# Designing a minibinder for methionine–tRNA ligase

The target is methionine–tRNA ligase from Planctomycetota, possibly a single domain of it: MSEAENATQPSNADTPESIFKPEITYDDFVKIDLRVAKVLACEPHPNADRLLKLQLDDGSGTPRQICAGIKGHYEPEQLVGRLIIIVANLAPRKIRGEESRGMLLAASDAVKGDAERRVILLTPMSEIEPGSVVS

The starting design is a 66-residue minibinder: SNYYEPFTAKDVEHIMANYRKLKAEGKATAAMRQDFLDDLKEDMKVNPEAPKHYEILKAFFAEELQ

The site comprises the target's loop residues Pro46 to Leu51, Gly69, Arg96 and Gly97, and strand residues Arg93 to Ile95. The binder meets it with an N-terminal loop and two helices. All structures and binding outcomes here are model predictions, not measurements.

Each step mutates the template, meaning the best design so far. Residues belong to the binder unless assigned to the target.

## Around the target's Asn47 and Gly69

Step 1 combines Thr8Lys in the loop with His14Asn in helix 1, and the predicted effect is strongly negative. Thr8 grazes the target's Arg50 in the template, and His14 rests against its Asn47. The variant has no reliable pose, but lysine beside arginine could cause repulsion.

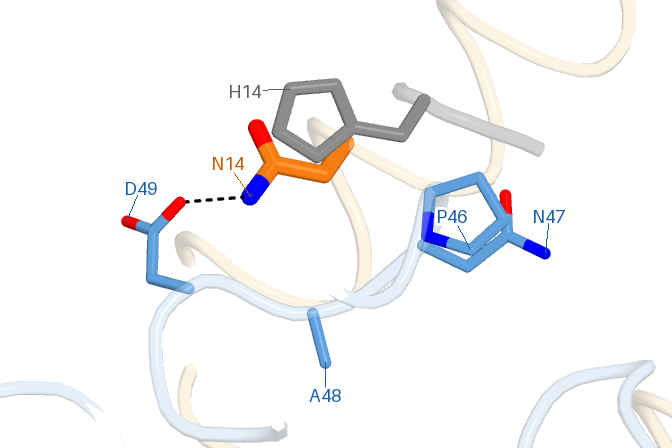
His14Asn beside target Pro46 to Asp49, with the old side chain gray, the new one orange and target residues blue. In every panel, a dashed line is a polar contact in that particular model; the description keeps to bonds found in a majority of the models.

Step 2, Asn2Glu with Phe7Trp in the loop, ranks higher. Asn2 only skims the target, whereas Glu2 pairs with its Arg117, touches its Ile70 and Val119, and forms a backbone hydrogen bond with its Gly69. Trp7, like Phe7, lies against target Arg96. These changes seemingly outweigh the loss of Asp39's salt bridges to target Arg93 and Arg96. Both mutations enter the template.

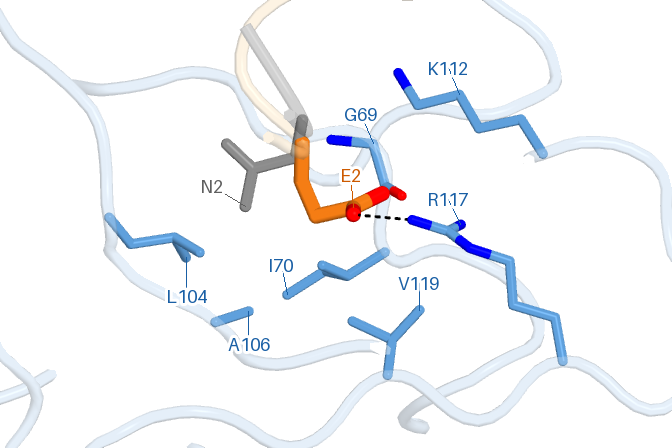
Asn2Glu with target Gly69, Ile70, Arg117 and Val119.

In step 3, His14Ser and Asn18Leu in helix 1 are computed to be unfavorable. Both new residues hardly reach target Asn47. Serine is short, and leucine cannot reproduce Asn18's hydrogen bonds to the target's Asn47 and Pro46 backbone.

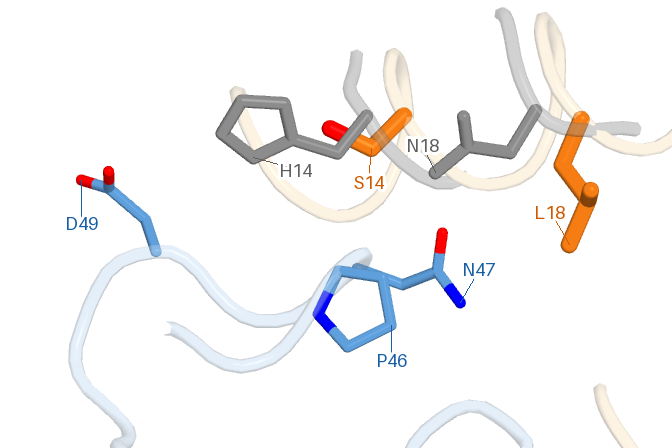
His14Ser and Asn18Leu near target Pro46, Asn47 and Asp49.

## The N-terminal loop and the helical face

Glu2Leu, Thr8Glu, Ile15Ser and Asp35Trp make up step 4, which ranks far lower and yields no dependable pose. The mutations remove the acids that pair with target Arg117 and Lys94, shrink helix 1's Ile15 beside target Asn47, and alter the contact with target Arg50. Their separate effects are unknown.

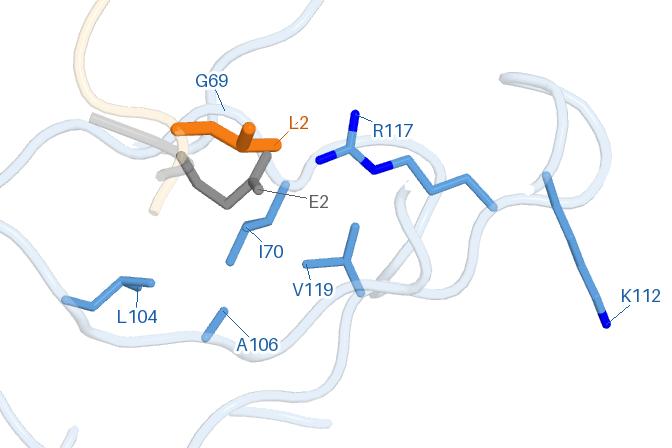
Glu2Leu near target Gly69, Ile70 and Arg117.

Step 5 introduces Tyr4Gln and Asp39Leu, which are predicted to impair binding severely. In the template, Tyr4 leans on target Arg93, and Asp39 of helix 2 hydrogen-bonds to the backbone of target Arg96. The variant cannot be placed with confidence, but a leucine side chain could not make that bond.

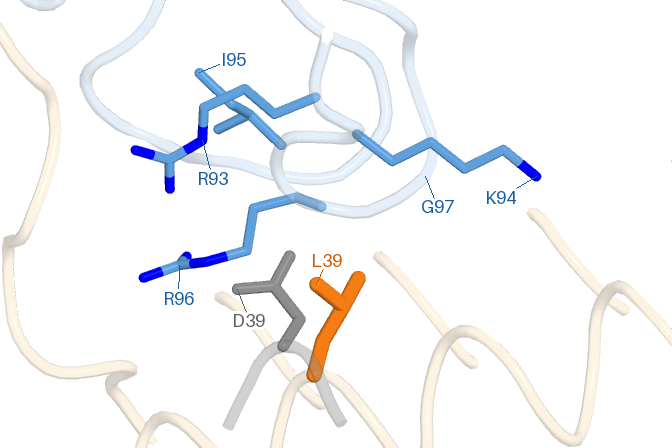
Asp39Leu beside target Arg93 to Gly97.

The predicted effect of step 6, comprising Glu2Gln, Tyr3Leu, Trp7Phe and Asp11Ser, is strongly negative. The binder shifts: Gln2 loses the salt bridge to target Arg117, and residue 3 trades target Leu90 and Met103 for Ala68 and Ile95. Phe7 still meets target Arg96, but Ser11 lacks Asp11's salt bridge to it and hydrogen bond to the target's Asp49 backbone. Losing two acidic anchors may explain the shift.

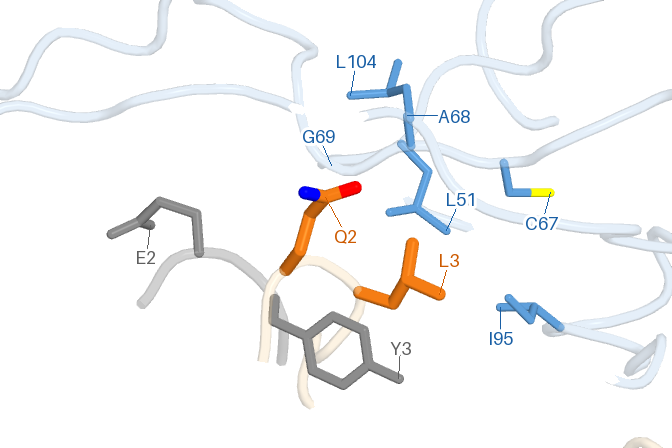
Tyr3Leu and Glu2Gln near target Ala68, Gly69, Ile95 and Leu104, with the old binder laid onto the new pose.

## Between the target's Asn47 and Arg96

Step 7 pairs His14Asp with Phe36Ile and ranks far lower, with no trustworthy pose. An acid at position 14 might be repelled by target Asp49. In helix 2, isoleucine might fit poorly where Phe36 covers target Arg96 and Gly97.

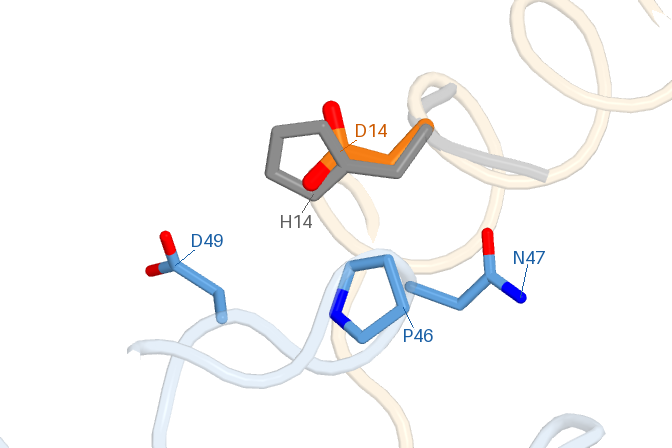
His14Asp near target Pro46, Asn47 and Asp49, with the variant laid onto the template's pose.

Step 8 pairs His14Ile with Phe36Leu and is computed to be favorable. Ile14 touches target Asp49 as well as Asn47, while Leu36 gives up target Gly97 to span Asn47 and Arg96. Aliphatic side chains may fit these surfaces more closely, although Asn18 loses its bond to target Pro46. Both mutations are carried forward, and neither can be credited alone.

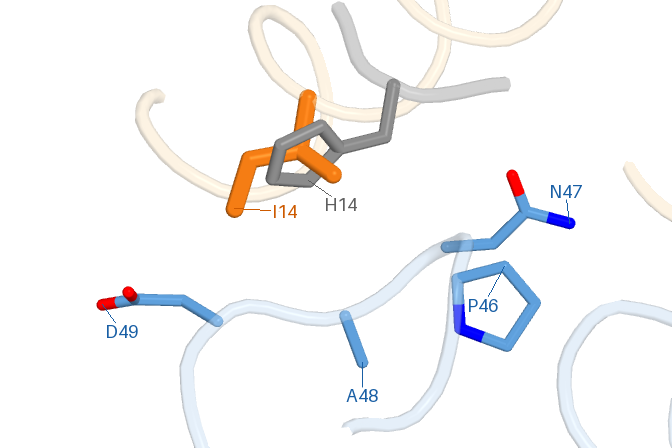
His14Ile beside target Pro46 to Asp49.

## The loop's target contacts and helix 1

Tyr3Lys and Ile15Leu, in step 9, are predicted to impair binding greatly. Tyr3 nestles against target Leu90, Arg93 and Met103, whereas Lys3 makes no lasting contact, and neighboring Ser1 and Glu2 lose backbone hydrogen bonds. Leu15 still touches target Asn47, so losing the aromatic ring seems the likelier cause.

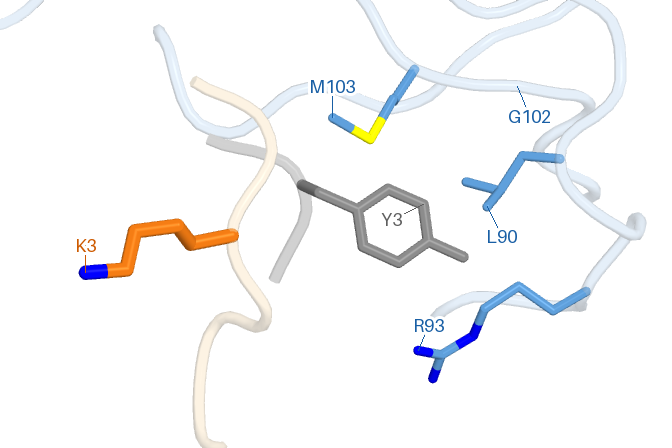
Tyr3Lys near target Leu90, Arg93 and Met103.

Step 10 brings Tyr4Arg, Glu5Arg, Ile15Ala and Leu36Phe, and ranks much lower. Arg5 replaces a salt bridge to target Lys112 with one to Asp114, but sits near the target's Arg50, just as Arg4 sits near its Arg93. Ala15 scarcely reaches target Asn47, while Phe36 regains target Gly97. Like-charge repulsion and the smaller residue 15 plausibly outweigh the new contacts.

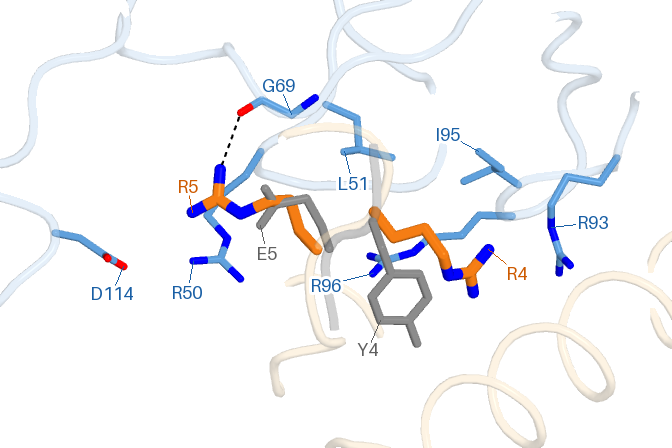
Glu5Arg and Tyr4Arg among target Arg50, Arg93, Arg96 and Asp114.

In step 11, Lys10Arg with Asp11Leu in helix 1 is computed to be highly unfavorable, and the pose becomes uncertain. Arginine preserves the charge beside target Asp49. Leucine, like serine earlier, cannot pair with target Arg96, which suggests that position 11 needs its carboxylate.

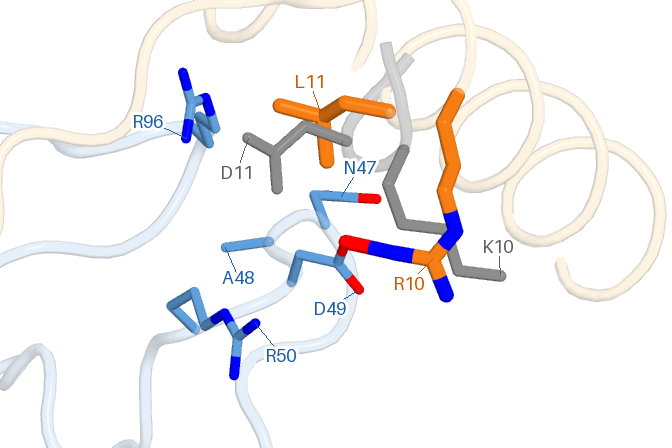
Asp11Leu and Lys10Arg near target Asp49 and Arg96.

For step 12, Tyr3Arg with Asp39Arg, the predicted effect is strongly negative. No convincing pose emerges. The mutations replace a ring beside target Arg93 and an acid bonded to target Arg96, so both could bring positive charges together.

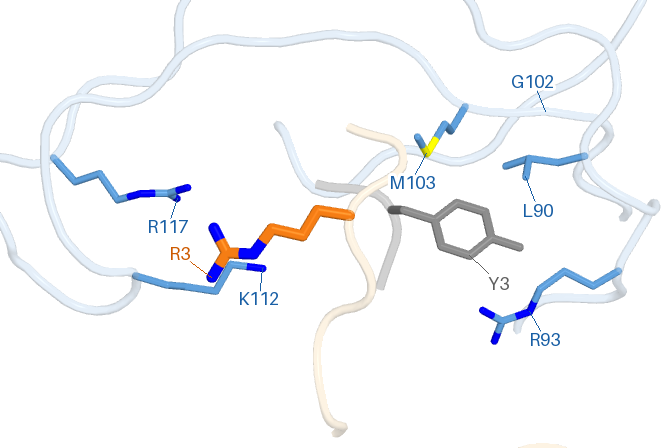
Tyr3Arg near target Leu90, Arg93 and Met103, with the variant laid onto the template's pose.

Step 13 combines Lys10Glu, Ile15Leu, Asn18Gln and Ala62Lys, and ranks far lower, without a settled pose. Glu10 might repel target Asp49, while the reshaped residues 15 and 18 might fit less well around target Asn47. Ala62, in helix 3, has no regular target contact to lose.

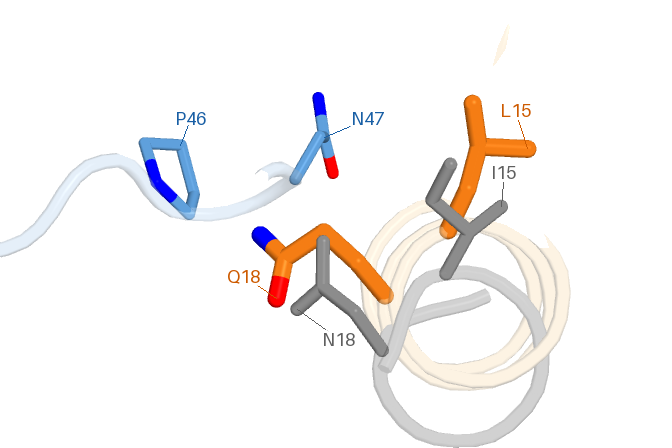
Asn18Gln and Ile15Leu beside target Pro46 and Asn47.

## The target's Arg93 to Gly97 segment

Tyr4His, Pro6Glu, Met16Gln and Ala31Glu, in step 14, are predicted to improve binding. Glu31 in helix 2 makes a salt bridge to target Lys94, where alanine made no steady contact, and Asp39 regains its bridge to target Arg96. His4 only brushes target Arg93, residue 6 still grazes target Arg96, and residue 16 stays clear of the interface. The added charge pairing may offset lost backbone bonds from residues 1, 2 and 4. All four mutations join the template.

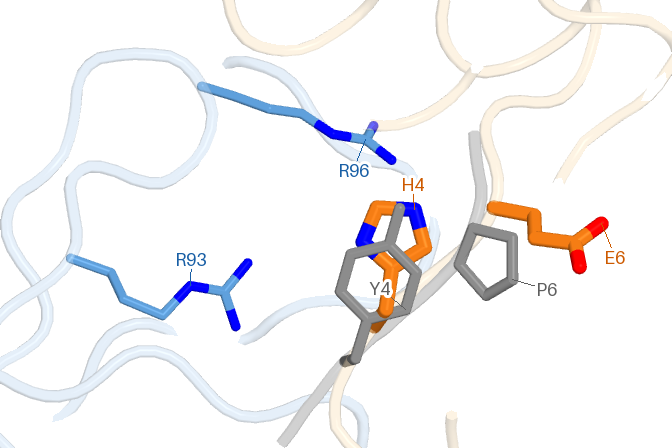
Tyr4His and Pro6Glu near target Arg93 and Arg96.

Step 15, with Tyr3Trp, Ile15Asp, Glu31Arg and Asp39Gln, is computed to be very unfavorable and gives no credible pose. Tyr3 is by now only lightly engaged with target Arg93. The other mutations put charge at the contact with target Asn47, reverse it opposite target Lys94 and remove it opposite target Arg96, any of which could be costly.

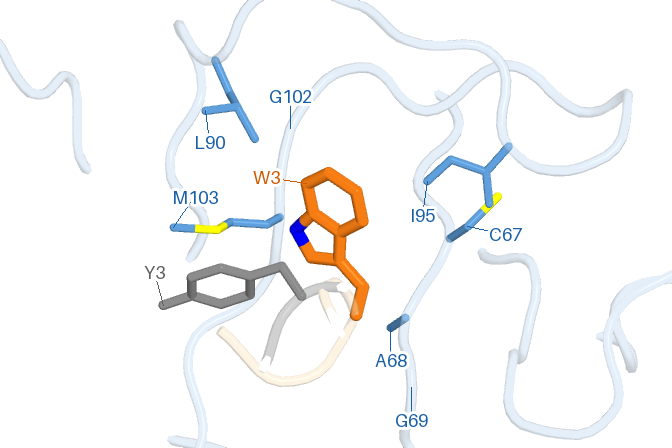
Tyr3Trp near target Leu90, Ile95 and Met103.

## The interface edge and helix 3

Glu6Gln and Ile14Val, in step 16, rank about level with the template, which is retained. Gln6 skims target Arg96 as glutamate does, and Val14 keeps the contacts with target Asn47 and Asp49. The charge at position 6 thus appears dispensable, and a smaller aliphatic residue seems sufficient at 14.

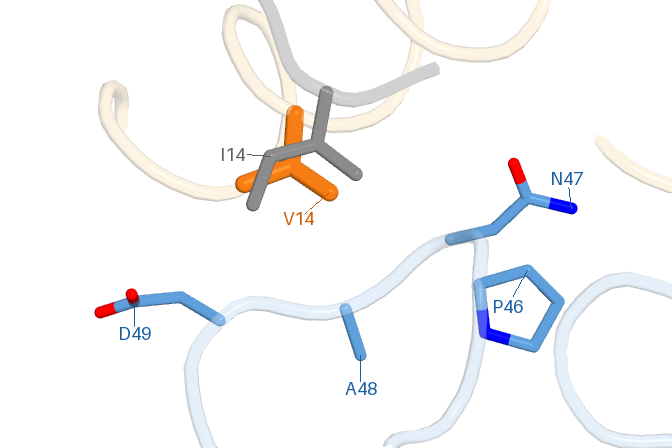
Ile14Val beside target Pro46 to Asp49.

Step 17 places Glu49Leu and Phe61Trp in helix 3, and the predicted effect is essentially neutral. Neither position contacts the target steadily before or after, which probably explains the indifference. The template is unchanged.

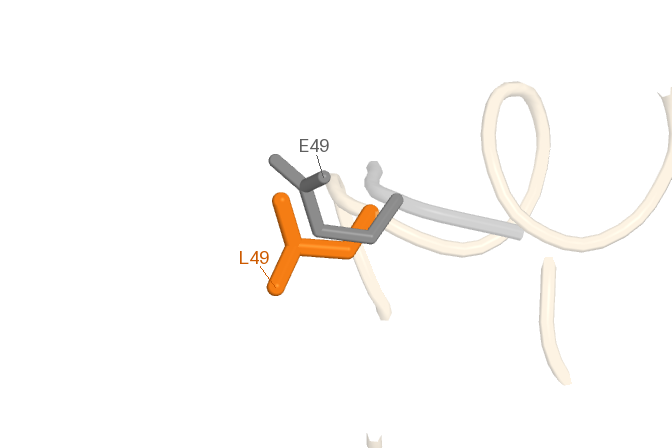
The binder's Glu49Leu, with no target residue close enough to draw.

## What the target wants

The best design comes from step 14 and carries Asn2Glu, Tyr4His, Pro6Glu, Phe7Trp, His14Ile, Met16Gln, Ala31Glu and Phe36Leu. It ranks far higher than the start, with a confidently predicted interface.

Its sequence is: SEYHEEWTAKDVEIIQANYRKLKAEGKATAEMRQDLLDDLKEDMKVNPEAPKHYEILKAFFAEELQ

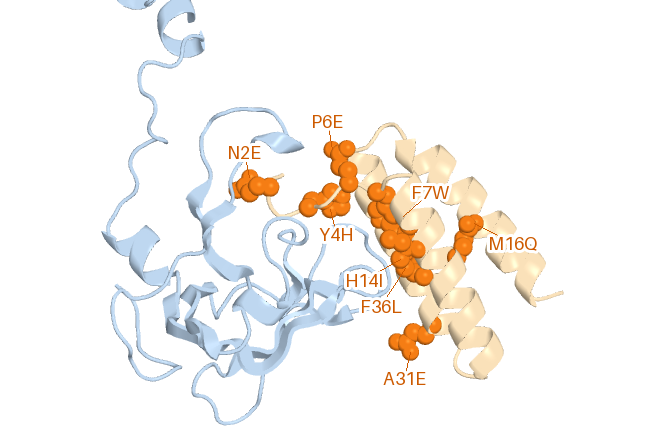
The final complex, with the target pale blue, the binder pale orange and side chains that differ from the start as orange spheres.

The predictions favor acids facing the target's basic residues: Asp11 and Asp39 at Arg96, and Glu31 and Asp35 at Lys94. The same two aspartates at 11 and 39 also hydrogen-bond to the target's backbone. Around target Arg96, they are joined by the aromatic Trp7, the aliphatic Leu36 and a backbone bond from Glu5, which also lies against target Leu51 and Gly69.

At the target's Asn47 and Asp49, the predictions favor isoleucine or valine at 14, isoleucine at 15, a hydrogen-bonding asparagine at 18 and lysine at 10. Tyr3 is best retained, since every variant replacing it ranks far lower, although its slight contact in the final design does not explain why.

These preferences are inferred from grouped mutations. They argue against positive charges near the target's arginines and Lys94, against losing the acids at 11 and 39, and against small polar residues at 14 and 15.